Biochemist: The target is a GIY-YIG domain-containing protein from an Acidobacteriota bacterium: MLNSTSETNETRLWTVYLIECQDGTYYCGVCLLERLELRIAEHNSGKGARYTSARYPVKLITSTKGLNKQQAYRLEYRVKKMRRDKKIACLKNYRT

The starting nanobody, numbered sequentially, is: EVQLVESGGGLVQAGGSLRLSCVASGITSLSSLMAWYRQPPGNERDWVATIVREILLYADSVKGRFTVSRDNAKNTLYLQMNSLEPEDTATYYCWDQRVFIWGQGTLVTVSS

Predicted structure:
Amino acid sequence: MLNSTSETNETRLWTVYLIECQDGTYYCGVCLLERLELRIAEHNSGKGARYTSARYPVKLITSTKGLNKQQAYRLEYRVKKMRRDKKIACLKNYRT
Amino acid sequence: EVQLVESGGGLVQAGGSLRLSCVASGITSLSSLMAWYRQPPGNERDWVATIVREILLYADSVKGRFTVSRDNAKNTLYLQMNSLEPEDTATYYCWDQRVFIWGQGTLVTVSS
């Protein structure tokens, strides 16, 4: 059996990330993996989200490995509902 | 310890130019994400420009007049400011994503 390539159909990967805002609160977001640094820069220019626009600069705490879009949006939804003390471990330990 | 030190500010006439420098010490390389902010007298700190890897971003009010760049060999971030206007008067700060600290800033005063 031949598995000649693991990337025969390129699908752009997504990441779920957690940032700490200037006031110490957390924000959870999702974006394409390749855009994570740029997304953080957007938050830090006040153009990332309404929540972060008054709370920049922000610091990246953690992010997932690459996920498909559906996995990433479902994970973001879960993380947004979690208590603060569970969010970091959830993202660091996430398995697909 | 990591430190960011801004310099190059001063008094300049409207239409003039200045180049600001931000030297980072205590690290072996600059972060891929660095930015300039400014705080006008009596106002909140505003975003000015960002470099993230090879991508350059600018606030609308400075596009076409300001250029952000860096020299990794010198651990230095630059802001070239041309066609300065009185509204550009502010204390300018550099910022590095990894260290998450501010320097003392450098004052730019643009007189009309």

Structural biologist: All structures and binding outcomes here are computed predictions, not measurements.

Biochemist: The binder's Arg53 forms a salt bridge with target Glu37, Trp95 rests on target Asn44 and Pro57, and Phe100 covers target Pro57, Val58 and Lys59. Would Arg53Met, Trp95Phe and Phe100Met be a gain or a loss for binding?

Structural biologist: A predicted loss, so the parent sequence stays. Met100 keeps its partners, but Phe95 loses target Asn44, and Met53 gives up the bridge. That may be the cost, although binder Arg98 forms another.

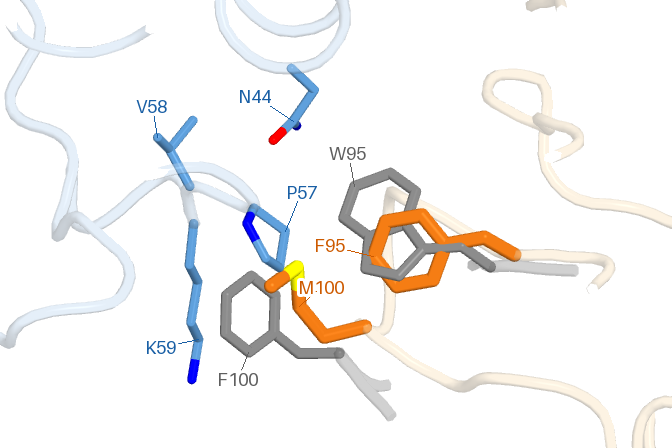
Phe100Met and Trp95Phe (old side chains gray, new orange) beside target Asn44 and Pro57 to Lys59 (blue). Dashes in these pictures mark polar contacts in a single prediction; the text counts only contacts that most of the models share.

Biochemist: Binder Leu33 lies against target Ile40 and Ala41, and Thr50 grazes that alanine. Do Leu33Ile and Thr50Ser make a weaker binder?

Structural biologist: No, a stronger one is predicted, and it becomes the parent sequence. Ile33 meets target Glu37 and Ile40, while Ser50 has no lasting contact. Isoleucine may fit this helix better, but either mutation could be responsible.

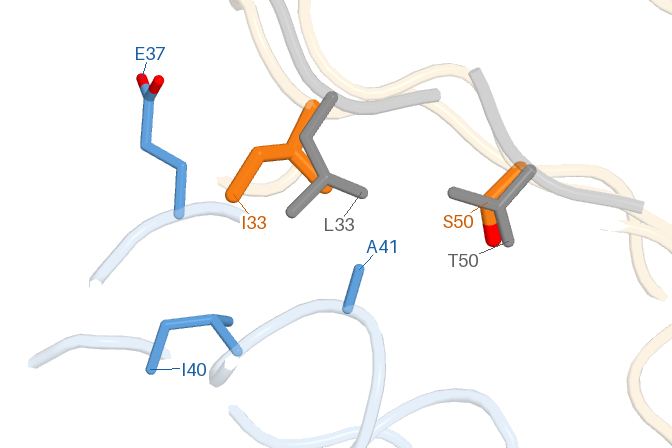
Leu33Ile and Thr50Ser with target Glu37, Ile40 and Ala41.

Biochemist: Binder Val52 and Arg53 contact target Glu37, and Gln97 brushes target Ile40, Lys59 and Leu60. How do you rate Val52Ile, Arg53Lys and Gln97Leu?

Structural biologist: Very harmful, by prediction. The mutant cannot be placed reliably on the target, so contacts offer no explanation.

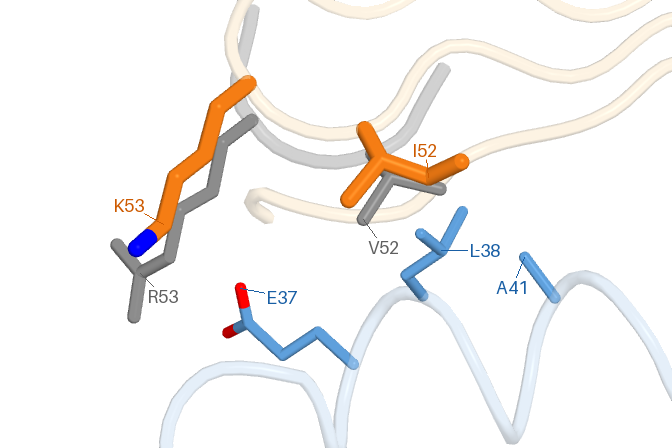
Val52Ile and Arg53Lys with target Glu37, Leu38 and Ala41.

Biochemist: Binder Ser32 hydrogen-bonds to target Glu37, and Phe100 spans target Pro57 to Lys59. If built, would Ser32Gly with Phe100Pro beat the parent sequence?

Structural biologist: Probably not; it is expected to fall short. Gly32 only skims the glutamate and Pro100 the lysine. Removing both a hydroxyl and a broad ring plausibly loosens two patches.

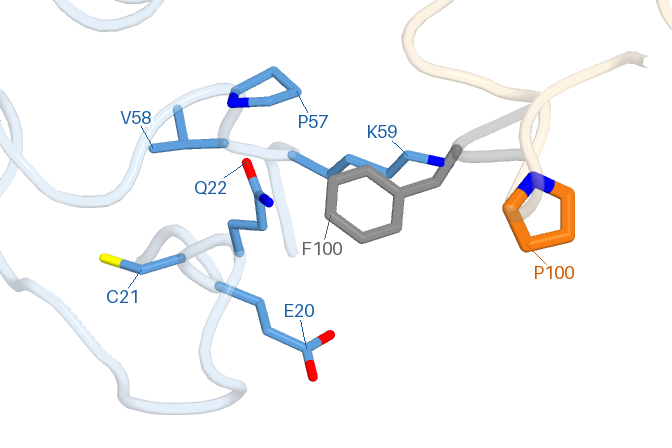
Phe100Pro with target Glu20 to Gln22 and Pro57 to Lys59.

Biochemist: Binder Arg53 pairs with target Glu37, and Trp95 leans on target Pro57. Are Arg53His and Trp95Val a gain or a loss?

Structural biologist: A computed loss. His53 offers a hydrogen bond in place of the salt bridge, and Val95 seems too short to reach. New packing by binder Gln97 and Phe100 apparently cannot compensate.

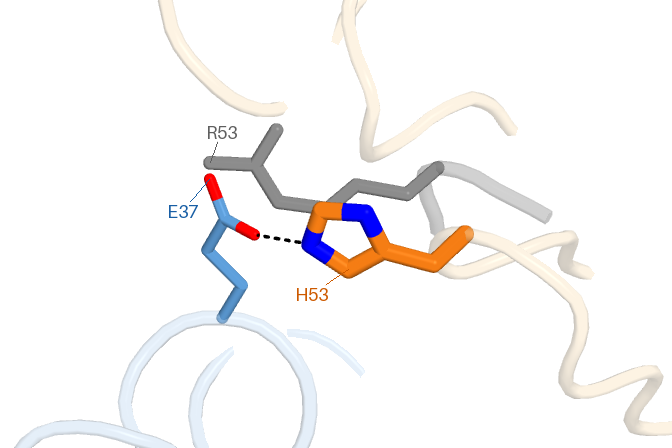
Arg53His with target Glu37.

Biochemist: Binder Ile33 contacts target Glu37 and Ile40, Leu57 grazes target Leu38 and Ala41, and Trp95 meets target Pro57. Do Ile33Val, Leu57Phe and Trp95Lys weaken binding?

Structural biologist: Yes, greatly, in the prediction. No dependable arrangement of the complex emerges, leaving the cause open.

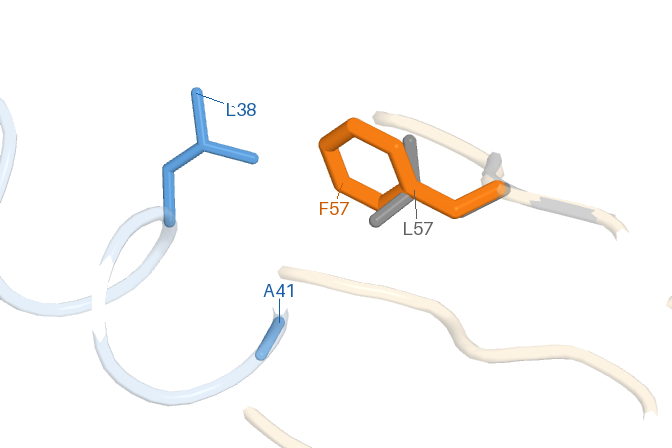
Leu57Phe, overlaid on the parent's pose, with target Leu38 and Ala41.

Biochemist: Rate Arg53Lys with Gln97Val, which alter the bridge to target Glu37 and the faint contacts around target Ile40.

Structural biologist: Harmful, the predictions suggest. Lys53 keeps the bridge, and Val97 just brushes the isoleucine. Perhaps arginine's shape or glutamine's amide matters, but the contacts hardly explain it.

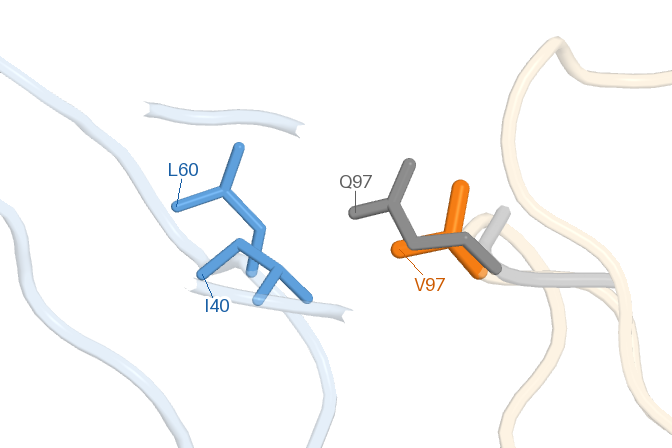
Gln97Val with target Ile40 and Leu60.

Biochemist: Binder Ser32 and Ile33 both engage target Glu37, while Val99 has no regular partner. Would a mutant with Ser32Asp, Ile33Leu and Val99Ser beat the parent sequence?

Structural biologist: Probably not; they are modelled as about even, so it is set aside. Leu33 returns to target Ile40 and Ala41, and Ser99 stays free. Asp32 sits against the glutamate, where packing may offset repulsion between like charges.

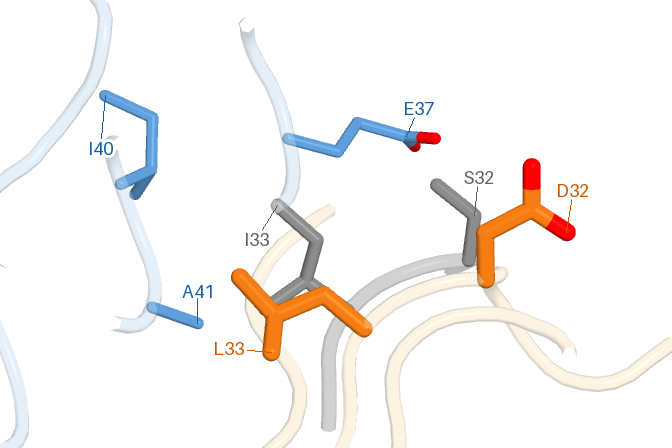
Ile33Leu and Ser32Asp with target Glu37, Ile40 and Ala41.

Biochemist: Again, binder Ser32 bonds to target Glu37, and Ile33 touches it and target Ile40. Would Ser32Thr and Ile33Thr be a gain or a loss?

Structural biologist: A predicted gain, and both carry forward. Thr32 keeps its bond, while Thr33 adds side-chain and backbone hydrogen bonds with the glutamate. Small hydroxyl donors probably suit that carboxylate. Binder Trp47 and Tyr58 also pick up target Lys47.

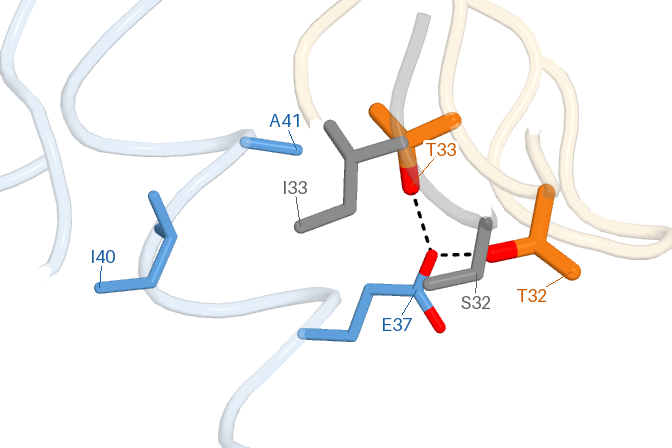
Ile33Thr and Ser32Thr with target Glu37, Ile40 and Ala41.

Biochemist: Those threonines hold target Glu37, and binder Gln97 now lies against target Ile40, bonding to target Asn44 and the Ala41 backbone. Do Thr32Pro, Thr33Leu and Gln97Asn make a weaker binder?

Structural biologist: Yes, a much weaker one, as modelled. Pro32 and Leu33 offer only packing, Asn97 keeps just the bond to target Asn44, and the contacts with target Lys47 go. The missing hydrogen bonds are a likely cause.

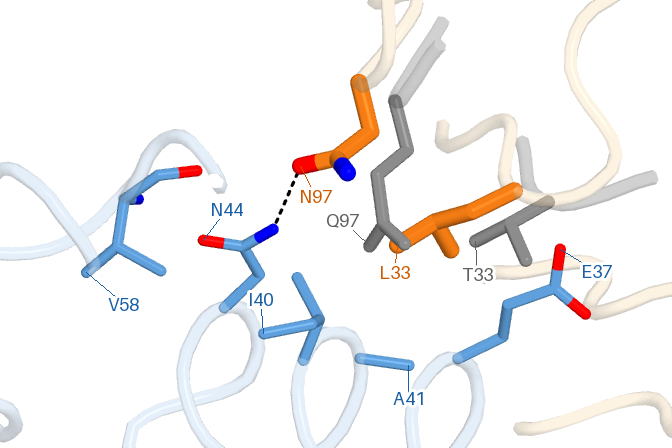
Thr33Leu and Gln97Asn with target Glu37, Ile40, Ala41 and Asn44.

Biochemist: Binder Ile55 sits against target Leu38, and Phe100 along target Pro57 to Lys59. Rate Ile55Phe with Phe100Gln.

Structural biologist: Expected to be very harmful. Phe55 leaves the leucine, and Gln100 retains only the lysine. Losing nonpolar packing at both sites probably outweighs a new salt bridge from binder Asp60 to target Lys47.

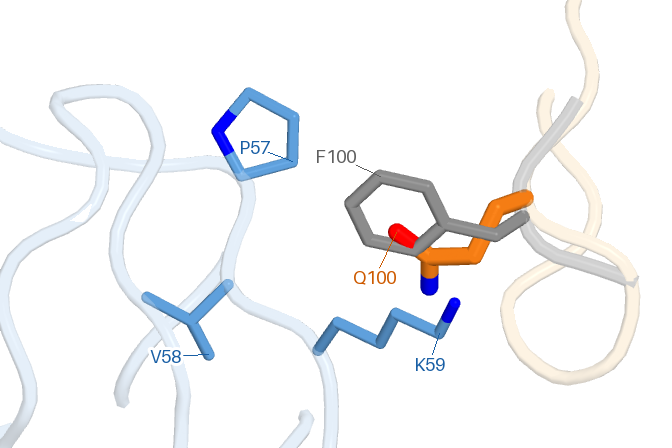
Phe100Gln with target Pro57, Val58 and Lys59.

Biochemist: Binder Arg53 bridges to target Glu37, Tyr58 has a backbone bond with target Lys47, and Phe100 covers its usual three residues. Would Arg53His, Tyr58Phe and Phe100Trp outdo the parent sequence?

Structural biologist: Probably not; predicted binding falls short. Trp100 keeps the packing and bonds to the target's Val58 backbone, but Phe58 disengages and His53 makes only a hydrogen bond. Those losses may dominate.

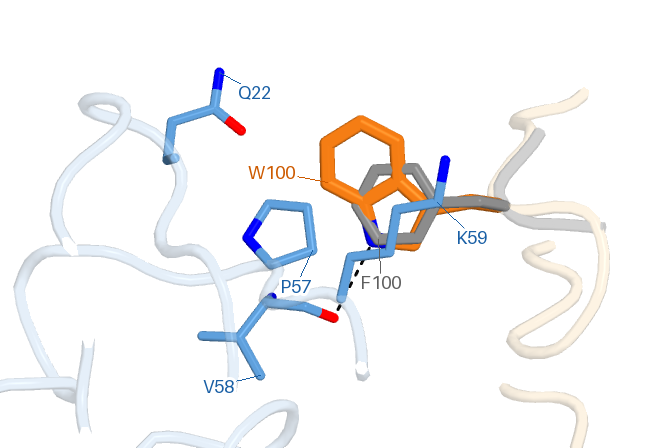
Phe100Trp with target Gln22 and Pro57 to Lys59.

Biochemist: Binder Thr32 bonds to target Glu37, and Gln97 reaches target Ile40, Ala41 and Asn44. Are Thr32Ser and Gln97Asn a gain or a loss?

Structural biologist: A large predicted loss. Ser32 keeps its bond, but Asn97 detaches and the contacts with target Lys47 disappear. Being one carbon shorter, asparagine probably reaches the helix poorly.

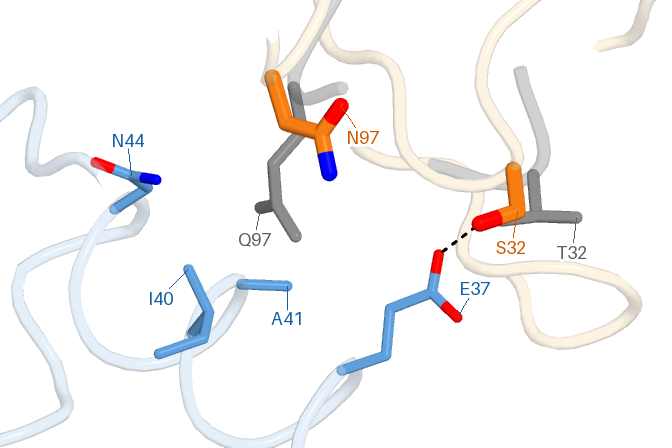
Gln97Asn and Thr32Ser with target Glu37, Ile40, Ala41 and Asn44.

Biochemist: Binder Trp95 rests on target Asn44 and Pro57, while binder Thr28 and Val99 lack stable contacts. Do Thr28Ser, Trp95Phe and Val99Leu weaken binding?

Structural biologist: No, predicted binding strengthens, giving a new parent sequence. Ser28 and Leu99 remain unengaged, and Phe95 only skims the tryptophan's partners. Elsewhere, binder Trp47 shifts to target Tyr56, Asp60 replaces Tyr58 as the binder's partner for target Lys47, and Gln97 bonds to the target's Glu37 backbone. The benefit may be indirect, through a resettled interface.

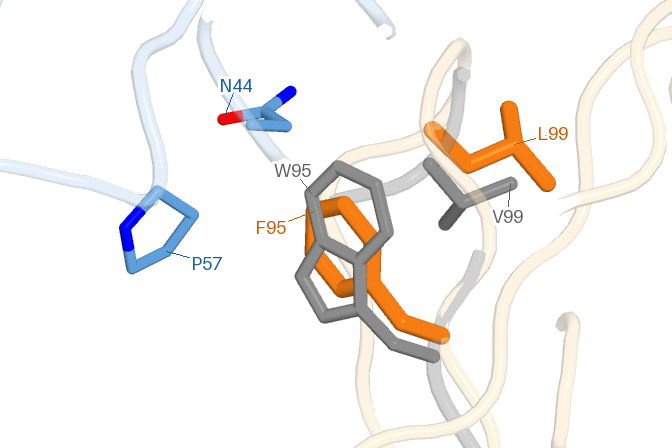
Trp95Phe and Val99Leu with target Asn44 and Pro57.

Biochemist: Binder Thr32 and Arg53 hold target Glu37, and Phe95 grazes target Asn44 and Pro57. Rate Thr32Asp, Arg53Ser and Phe95Tyr.

Structural biologist: Very harmful, as computed. Tyr95 meets the proline, but Ser53 loses contact and Asp32 puts negative charge beside the glutamate. Aspartate is tolerated in the earlier mutant that retains Arg53, so removing that positive charge may expose the repulsion.

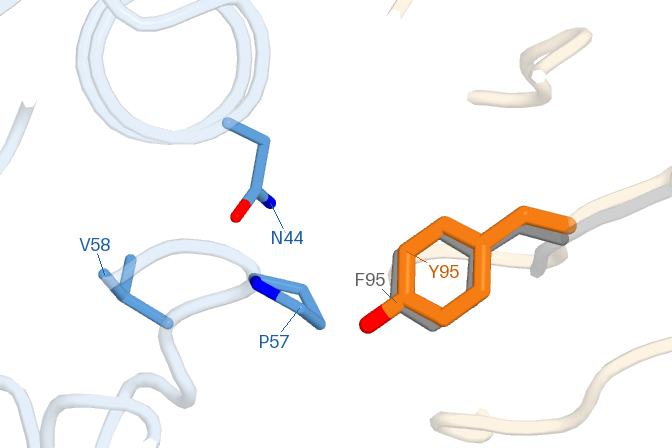
Phe95Tyr with target Asn44, Pro57 and Val58.

Biochemist: Binder Val52 touches target Glu37 and Leu38, and Ile55 shares that leucine. If built, would Val52Pro with Ile55Val beat the parent sequence?

Structural biologist: Probably not; it is predicted to trail. Pro52 settles on target Leu38 and Ala41, Val55 scarcely reaches the leucine, and binder Trp102 loses target Pro57. Thinner hydrophobic packing may be why.

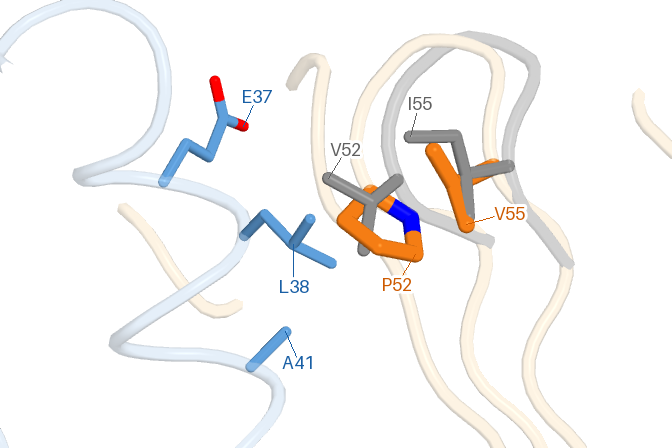
Val52Pro and Ile55Val with target Glu37, Leu38 and Ala41.

Biochemist: Binder Ile55 contacts target Leu38, and Gln97 hydrogen-bonds to target Glu37, Ala41 and Asn44. Would Ile55Val and Gln97Leu be a gain or a loss?

Structural biologist: A modelled loss. Val55 again hardly reaches, and binder Thr33 releases the glutamate. Leu97 lies against target Ala41 and Asn44, but packing probably cannot replace the amide's bonds.

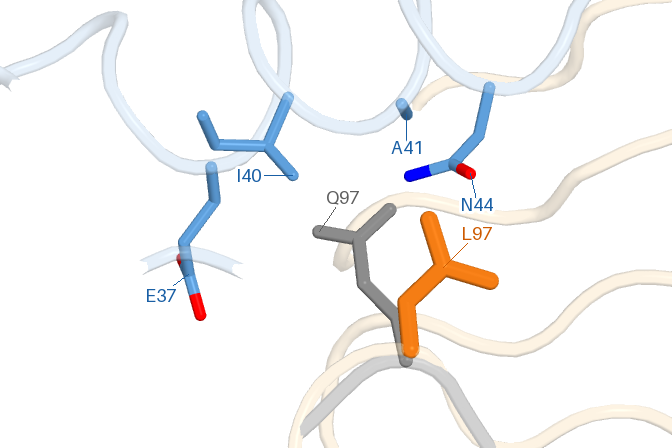
Gln97Leu with target Glu37, Ile40, Ala41 and Asn44.

Biochemist: Binder Thr32 bonds to target Glu37, and Gln97 along the same helix. Do Thr32Asn and Gln97Tyr make a weaker binder?

Structural biologist: Yes, far weaker by prediction. Asn32 merely brushes the glutamate, and Tyr97 meets target Ala41 and Asn44 without hydrogen bonds. Binder Thr33 and Trp47 lose bonds too, perhaps because the bulky ring displaces the binder.

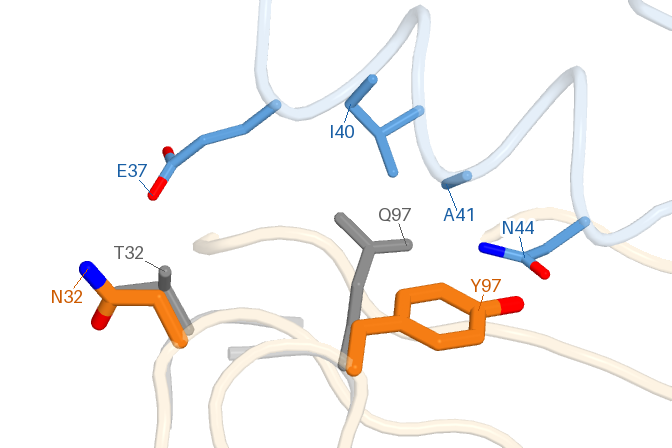
Gln97Tyr and Thr32Asn with target Glu37, Ile40, Ala41 and Asn44.

Biochemist: Which design is best overall?

Structural biologist: The one carrying Thr28Ser, Ser32Thr, Leu33Thr, Thr50Ser, Trp95Phe and Val99Leu, predicted to bind far better than the start, with a confidently modelled interface: EVQLVESGGGLVQAGGSLRLSCVASGISSLSTTMAWYRQPPGNERDWVASIVREILLYADSVKGRFTVSRDNAKNTLYLQMNSLEPEDTATYYCFDQRLFIWGQGTLVTVSS

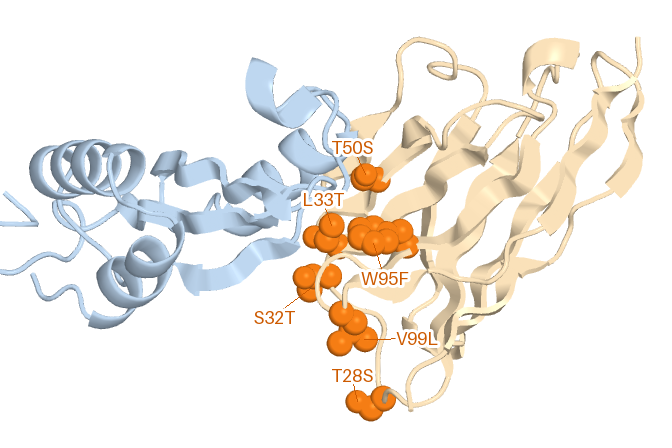
The final complex, target pale blue and binder pale orange, with side chains that differ from the start as orange spheres.

Biochemist: What does this target want from a binder?

Structural biologist: The predictions favor surrounding target Glu37 with small hydroxyl donors, binder Thr32 and Thr33, and a positive charge, Arg53. They also favor Gln97, whose amide reaches the target's helix backbone and Asn44.

Nonpolar packing flanks this polar center: binder Val52 and Ile55 on target Leu38, and the aromatic Phe100 and Trp102 around target Pro57. The binder's framework adds Tyr37 and Trp47 against target Tyr56, and Asp60 opposite target Lys47.

Mutants that replace binder Arg53, Ile55, Gln97 or Phe100 all have poorer predicted binding, even with conservative substitutions. Since these mutations always come in groups, individual blame is an inference, but the predictions favor leaving that charge, amide and hydrophobic coverage intact.